A nanobody against a DUF4060 family protein

How does a nanobody hold a surface that mixes exposed backbone, greasy side chains and charges of both signs? That is the problem posed by this DUF4060 family protein from Enterobacteriaceae, where the site spans a helix, a loop and neighboring strands. All the structures here are computer models, and every change in binding is an estimate that no experiment has checked.

Here is the target: MRLINRGSKQSPVARQACAAALQEHYERFGDYGITGKSVDYMIRVDGTKLRVEIRNCQHSYIATPMDKPRRLRALASPVMGSRGKP

And here is the starting nanobody: QVQLQESGGGLVQPGGSLRLSCAASGLTFSSYSMGWFRQAPGKEREFVAMIYPYGGRTDYADSVKGRFTISRDNGKNTVYLQMDSLKPEDTAVYYCAATRFYTPEYRDDDMWDSWGQGTQVTVSS

Computed backbone of the complex, before any changes:
Amino acid sequence: MRLINRGSKQSPVARQACAAALQEHYERFGDYGITGKSVDYMIRVDGTKLRVEIRNCQHSYIATPMDKPRRLRALASPVMGSRGKP
Amino acid sequence: QVQLQESGGGLVQPGGSLRLSCAASGLTFSSYSMGWFRQAPGKEREFVAMIYPYGGRTDYADSVKGRFTISRDNGKNTVYLQMDSLKPEDTAVYYCAATRFYTPEYRDDDMWDSWGQGTQVTVSS
């Protein structure tokens, strides 16, 4: 079973949360994952709770951070008005 | 909206038994983790038991292991806590809790997102 960590491309905290979720998932299911299902994890890293989705594929478990900054990312991403265009 | 309603609390003698029930609504019950916590006066709320969905892994606080049994009935959207060999130190308000997440930190009440109102259990001679 391959363990794929999609948090590695976001941040060290996201990588750490996804790694913890993958470890717990593999200890629970081994190579007999629930193919075609997603399972949601809540992982605490340095006092911050992060949601991690694990997608069960035929030969892999794929951990993706679910707590996207997009809900709060609208506060950070649309800096067009706050960027101060000349 | 997830709603949890506990029942089955009451007054019981030491050595007696009680069965708590928690009816759940507003959720896909079979996919939720369910748990029981308790809080005695002047103490912090403490973990009692949990049961995962699918495959039903359970865990218990050391203080209740061997005496308490958690179970679930997905057909009735209900989780149970069978409490045997009750002791005065089991006196507390018992809370049902639910979450759609798996977590290695299920003993931490901060990891649970839905709660019942609590039911009083009093063990007294």

Numbering is sequential along each chain, with no antibody scheme. At the start, the nanobody's CDR3 loop pairs its backbone with target Asp40 and Met42 and brings acidic side chains to target Arg44 and Lys49, while CDR2 meets the helix at target Arg28. Each round mutates the incumbent, our best nanobody so far, and is judged against it.

Round one is Arg100Lys + Tyr102Phe, in CDR3. Arg100 forms a salt bridge with target Asp40, near the like charge of Arg51. Tyr102 lies against target Arg28, Val39 and Tyr41 and supplies the backbone pairing. Predicted binding is about unchanged, so the incumbent stays. Lysine only grazes target Asp40, while phenylalanine keeps the pairing and trades target Arg28 for Phe29. Neither the bridge nor the hydroxyl looks indispensable, though the effects could offset each other.

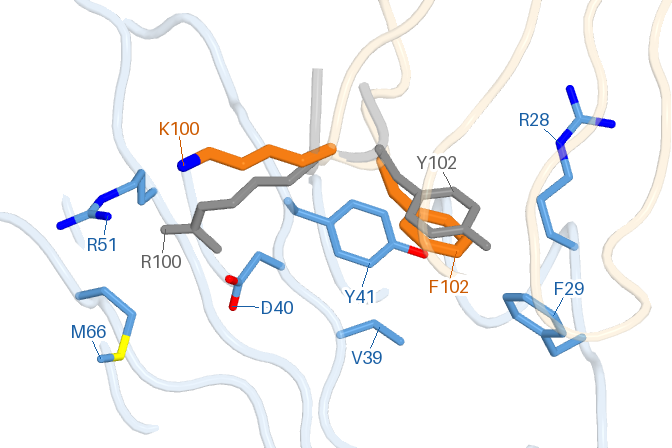
Arg100Lys + Tyr102Phe near target Arg28, Phe29, Asp40 and Tyr41, with old side chains gray, new ones orange and target residues blue. Only one of the repeated predictions is pictured each time, with dashes for its possible hydrogen bonds; the description keeps to bonds found in a majority of the models.

Next, Tyr102Lys alone replaces the ring that touches target Arg28, Val39 and Tyr41. It underperforms badly in silico. The backbone hydrogen bonds survive, as does contact with target Val39 and Tyr41, so the likely trouble is a flexible, charged side chain on a largely nonpolar patch.

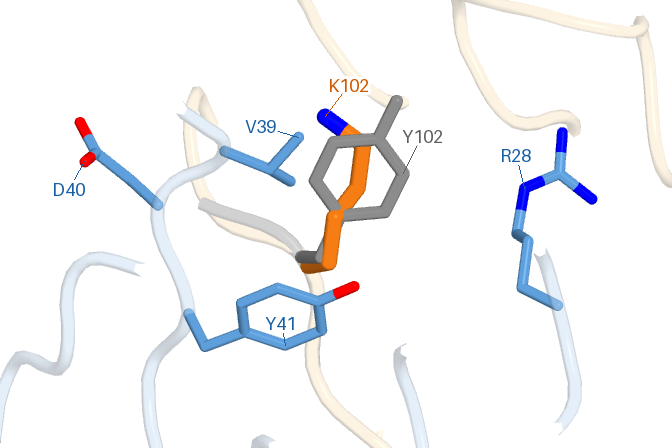
Tyr102Lys with target Arg28, Val39, Asp40 and Tyr41.

Round three combines Tyr54Ile + Asp108Gly. Tyr54, in CDR2, hydrogen-bonds through its backbone to target Arg28, and Asp108, in CDR3, bridges to target Arg44. The pair is predicted to diminish binding sharply. The complex cannot be modeled reliably, and we cannot tell which mutation is responsible.

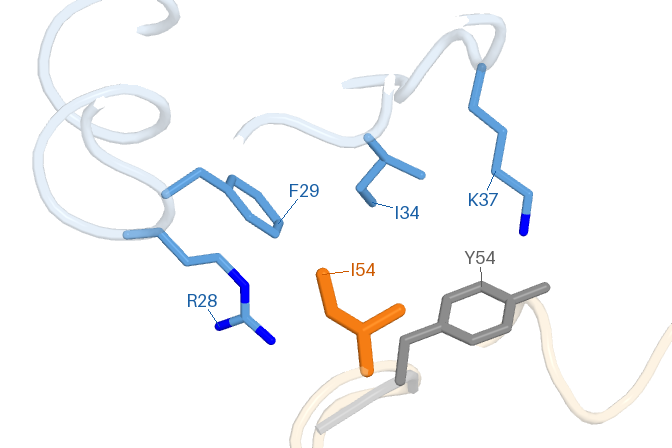
Tyr54Ile laid onto the earlier pose, with target Arg28, Phe29, Ile34 and Lys37.

Arg100Ala trims away the side chain that bridges to target Asp40. This is expected to hurt. Alanine makes no lasting contact, and the nanobody shifts on the target. Since lysine also gave up the bridge, the loss of bulk may matter more than that one interaction.

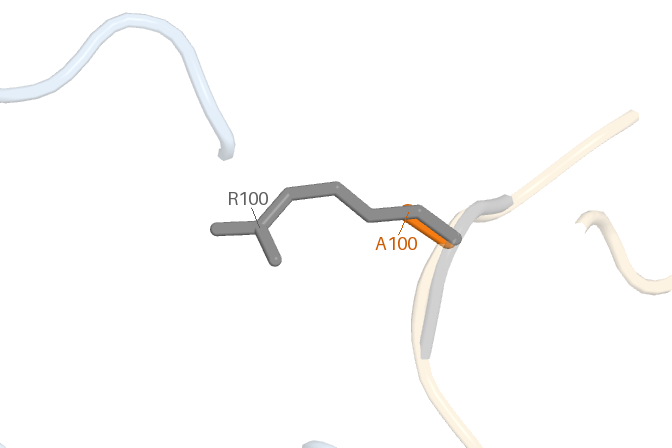
Arg100Ala, with the old binder laid onto the new pose and no target residue close enough to draw.

Arg100His + Tyr102Leu revisits the bridge to target Asp40 and the ring beside target Val39 and Tyr41. In silico it is roughly a tie, and the incumbent stays. Histidine just brushes target Asp40. Leucine keeps the backbone pairing and touches target Phe29, Val39 and Tyr41, and the nanobody's Tyr54 also reaches that Phe29. In this combination, at least, position 102 need not be aromatic.

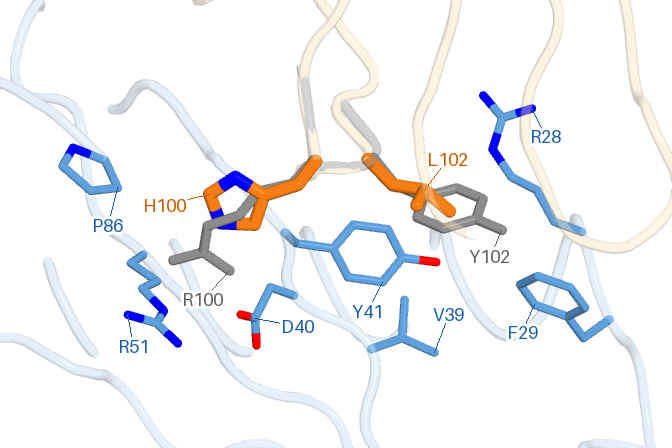
Arg100His + Tyr102Leu with target Arg28, Phe29, Val39, Asp40, Tyr41 and Arg51.

Round six brings Phe101Trp + Pro104Leu. Phe101 spreads across target Asp40, Tyr41, Met42 and Arg51, while Pro104 rests against target Glu24 and Ile43. Predicted binding falls steeply, and no trustworthy pose emerges. The larger ring may crowd the strand, or the loop may miss its rigid proline.

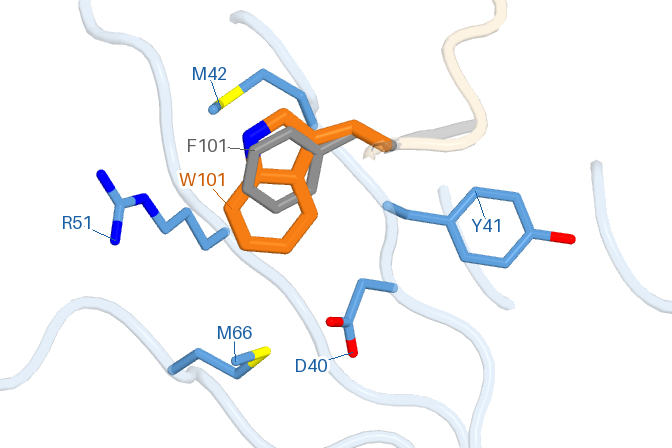
Phe101Trp with target Asp40, Tyr41, Met42 and Arg51.

Now comes Tyr54Leu + Gly55Arg, in CDR2. Tyr54 has its backbone bond to target Arg28, and Gly55 has no regular partner. The variant outperforms in silico and becomes the incumbent. Leucine meets target Ile34, and arginine lies along target Phe29, Tyr32 and Ile34. Covering this nonpolar patch plausibly explains the gain, though the credit belongs to the pair.

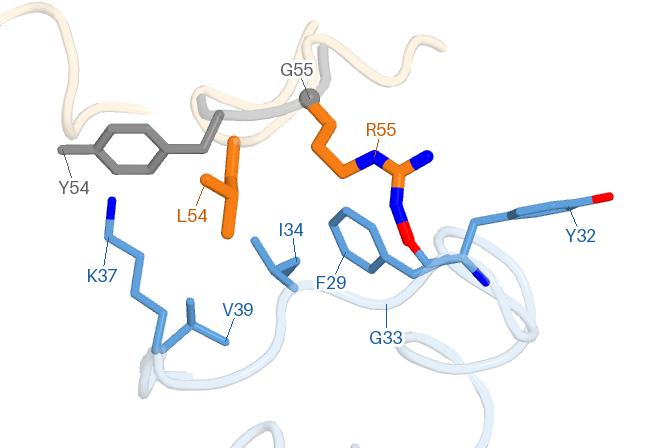
Tyr54Leu + Gly55Arg, with the old binder laid onto the new pose, near target Phe29, Tyr32 and Ile34.

Asp108Gln neutralizes a side chain that forms a salt bridge with target Arg44. It is predicted to boost binding, and we carry it forward. Glutamine only skims that arginine, and the nanobody's Arg57 loses a hydrogen bond to the backbone of target Arg28, so the contacts do not explain the gain. Perhaps, with the nanobody's Glu105 and Asp110 nearby, acid was in surplus.

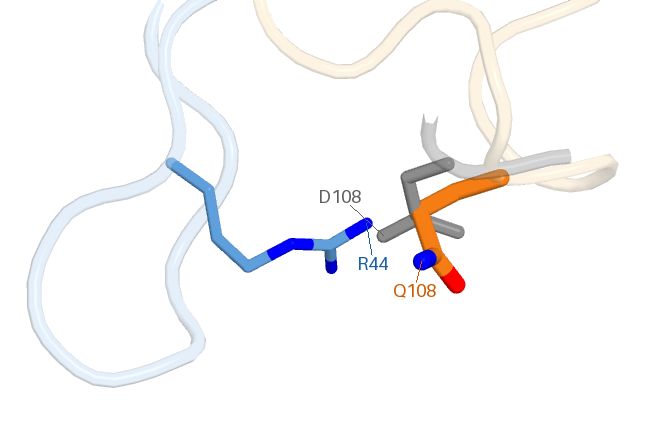
Asp108Gln beside target Arg44.

Glu105Lys reverses the charge of another CDR3 residue that touches and bridges to target Arg44. We expect this to hurt a great deal. Lysine finds no stable partner, and the nanobody's Tyr102 loses contact with target Arg28. Repulsion from target Arg44 is a likely cause.

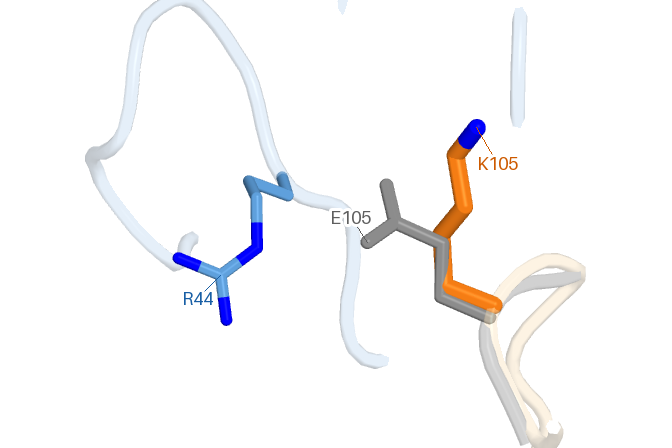
Glu105Lys beside target Arg44.

Ser31Asp alters a CDR1 residue with no persistent target contact. It makes essentially no difference in silico, and we leave it behind. Aspartate likewise engages nothing, which probably explains the tie.

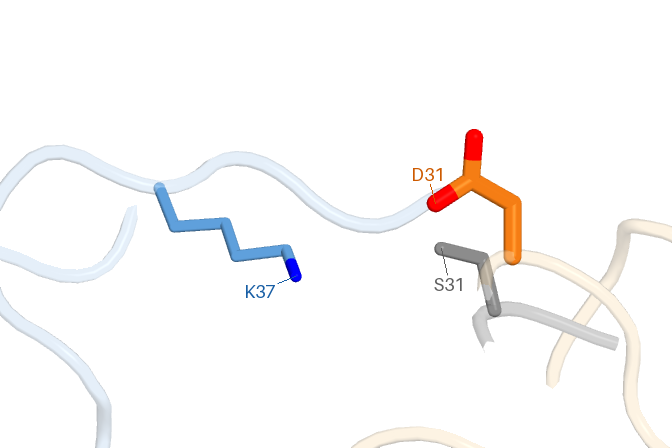
Ser31Asp near target Lys37.

Round eleven is Thr103Ser + Asp113Glu, in CDR3. Thr103 hydrogen-bonds to the backbone of target Met42, while Asp113 has no consistent contact. The pair underperforms in silico. Serine keeps the bond and glutamate stays unengaged, but the nanobody's Arg100 loses its bridge to target Asp40. Either mutation might have subtly reshaped the loop.

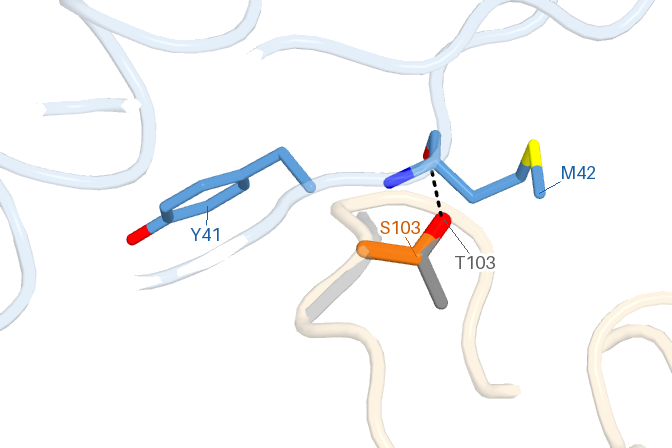
Thr103Ser with target Tyr41 and Met42.

Pro104Ala removes the ring that sits against target Glu24 and Ile43. The prediction is diminished binding. Alanine still touches target Glu24 and adds a backbone hydrogen bond to it, but lets go of Ile43. Proline's packing and stiffness seem worth more than the new bond.

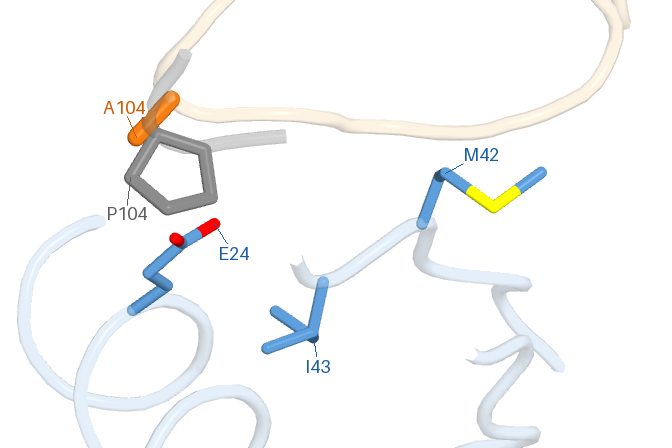
Pro104Ala with target Glu24, Met42 and Ile43.

Then we have Arg55Trp + Tyr102Trp. In the incumbent, Arg55 touches target Phe29 and hydrogen-bonds to the backbone of Tyr32; Tyr102 lies against target Arg28, Val39 and Tyr41. Together the mutations are expected to hurt. Trp102 keeps those contacts and adds target Phe29, but Trp55 disengages. That suggests a loss in CDR2, although neither tryptophan is tried alone.

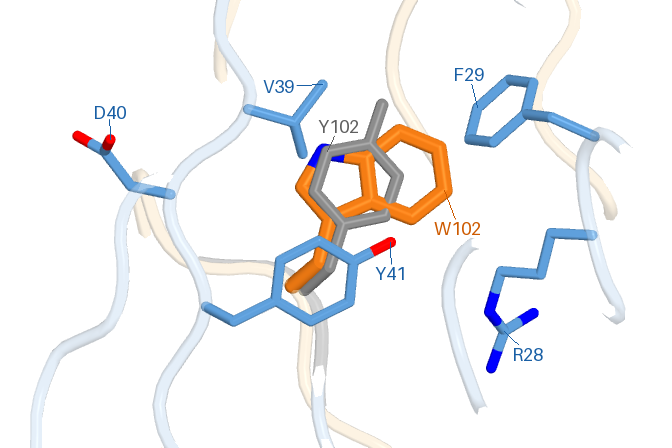
Tyr102Trp with target Arg28, Phe29, Val39, Asp40 and Tyr41.

Round fourteen pairs Leu54Lys + Asp110Leu. Leu54 nestles against target Phe29 and Ile34. Asp110, in CDR3, bridges to target Arg44 and hydrogen-bonds through its backbone to target Lys49. The variant underperforms by a wide margin in silico, with no dependable placement. Either mismatch could be responsible: a charge on a greasy patch, or a hydrocarbon among basic residues.

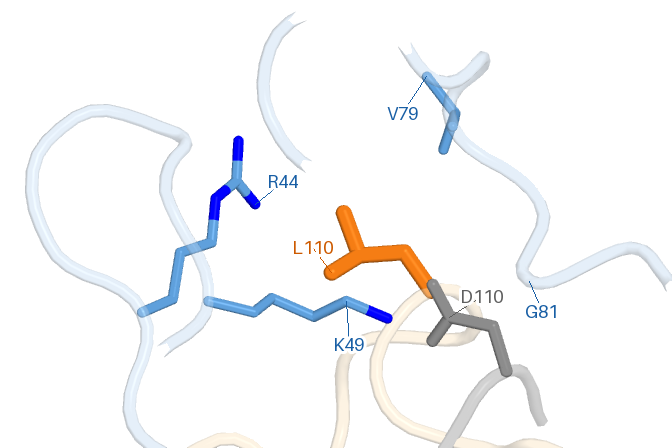
Asp110Leu near target Arg44 and Lys49.

Tyr102Ile puts a branched aliphatic side chain in place of the ring on target Arg28, Val39 and Tyr41. This is predicted to diminish binding. The backbone pairing holds, but of those three only Tyr41 remains in contact. Elsewhere the nanobody's Glu105 and Met111 release target Arg44, while Gln108 bonds to it and Arg57 bridges to target Glu24. Branching close to the backbone may keep isoleucine from covering the patch as leucine did.

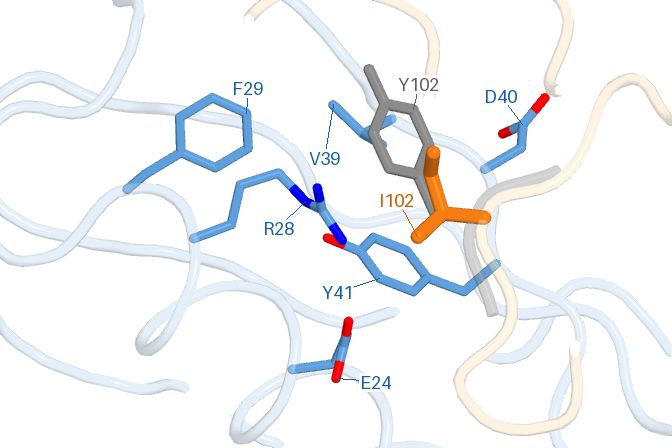
Tyr102Ile with target Glu24, Arg28, Phe29, Val39 and Tyr41.

Thr103Ile removes the hydroxyl that bonds to the backbone of target Met42. The expected harm is large. Isoleucine touches that methionine but cannot replace the bond, and the nanobody's Glu105 loses its bridge to target Arg44. New contacts from Pro104 to target Tyr41 and from Gln108 to target Arg44 apparently cannot compensate.

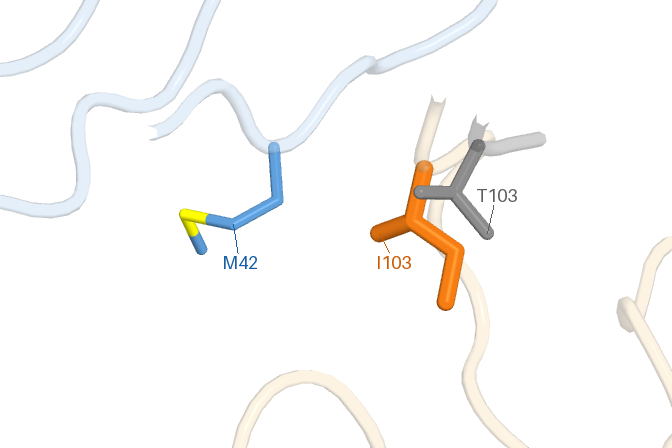
Thr103Ile beside target Met42.

Thr103Asp offers the same backbone of target Met42 a carboxylate in place of the hydroxyl. It too is predicted to diminish binding severely, and the model settles on no credible pose. Polarity alone seems insufficient: aspartate cannot donate a hydrogen bond as threonine can, and its charge would be costly to bury.

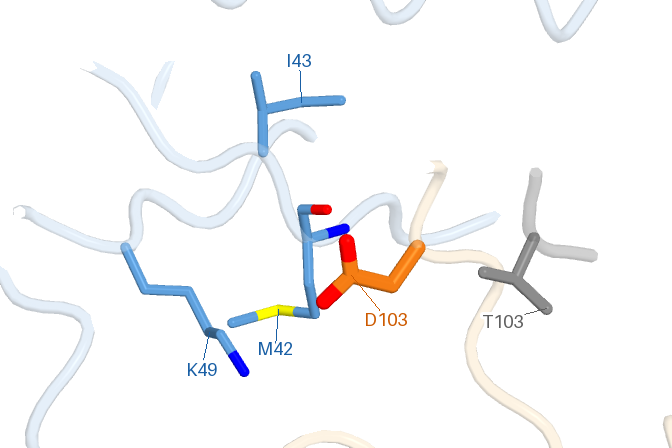
Thr103Asp with target Met42, Ile43 and Lys49.

Round eighteen is Gly56Asn + Arg57Pro, in CDR2. Gly56 has no regular contact, and Arg57 only grazes target Glu24 and Glu27. The pair is expected to help and becomes the incumbent. Asparagine stays unengaged, while proline lies against target Arg28 and Phe29. The nanobody's Tyr52 now reaches target Glu24, Leu54 reaches target Lys37, and Asp59 bridges to target Arg28. Meanwhile Tyr102 leaves target Arg28, and Glu105 and Met111 leave target Arg44. The two mutations may together seat CDR2 better on the helix, outweighing those losses.

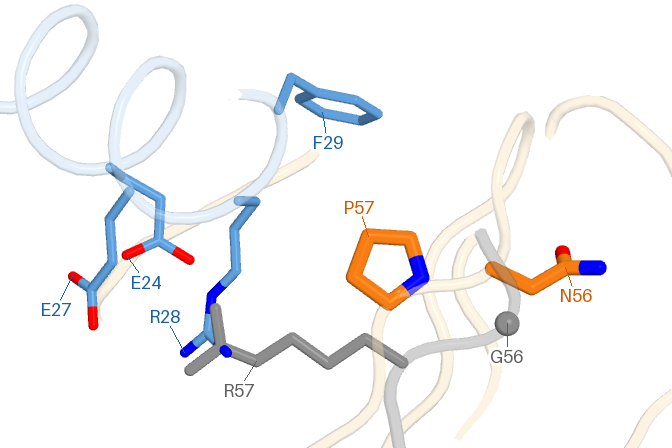
Gly56Asn + Arg57Pro with target Glu24, Glu27, Arg28 and Phe29.

Pro53Asn changes a CDR2 residue that only brushes target Phe29. It underperforms in silico. Asparagine makes no lasting contact, and the nanobody loses the links from Tyr52 to target Glu24, Asp59 to target Arg28 and Gln108 to target Arg44, though Glu105 and Met111 return to that arginine. The proline probably serves by shaping the loop for its neighbors.

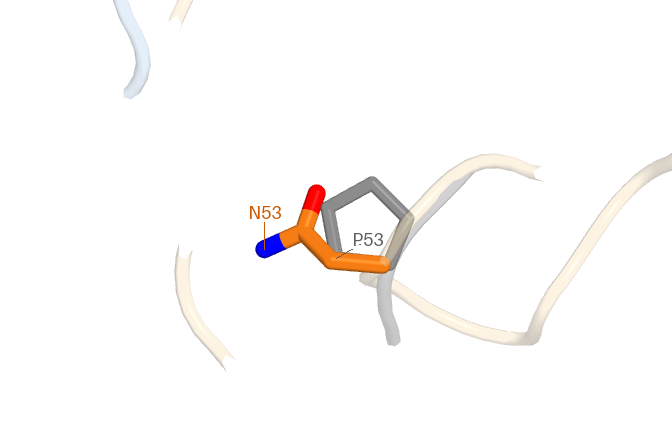
Pro53Asn, with the old binder laid onto the new pose and no target residue close enough to draw.

The best design overall is therefore that of round eighteen, carrying Tyr54Leu + Gly55Arg + Gly56Asn + Arg57Pro + Asp108Gln. It far outperforms the start in silico, and its interface is modeled with confidence.

Its sequence is: QVQLQESGGGLVQPGGSLRLSCAASGLTFSSYSMGWFRQAPGKEREFVAMIYPLRNPTDYADSVKGRFTISRDNGKNTVYLQMDSLKPEDTAVYYCAATRFYTPEYRQDDMWDSWGQGTQVTVSS

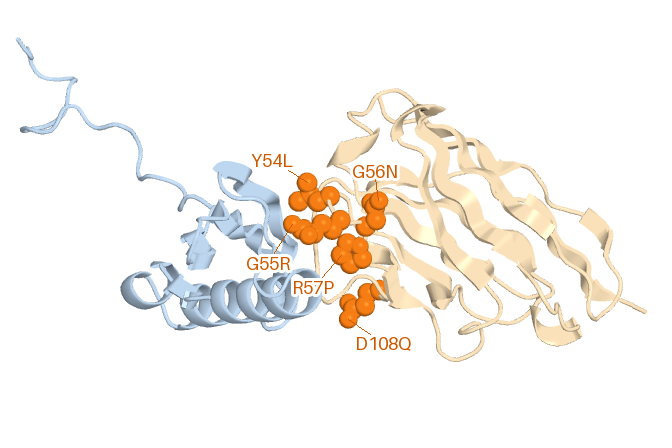
The final complex, with the target pale blue, the nanobody pale orange and side chains that differ from the start as orange spheres.

So what does this target want? Along its strand, the predictions favor backbone pairing from nanobody position 102, with a side chain that covers target Val39 and Tyr41. Tyrosine serves, and phenylalanine and leucine are tolerated in pairs, whereas lysine and isoleucine are disfavored. Around it they favor a sizable residue at 100, the original Phe101, threonine's hydroxyl at 103 and proline at 104.

On the target's helix and loop, the predictions favor CDR2 covering Phe29 and Tyr32 with Leu54, Arg55 and Pro57, all introduced in pairs, while Pro53 is retained and Asp59 meets target Arg28. Near target Arg44 they favor keeping Asp110, with neutral glutamine at 108. They argue against a positive charge at 105, a greasy or acidic residue at 103, and giving up the original prolines at 53 and 104.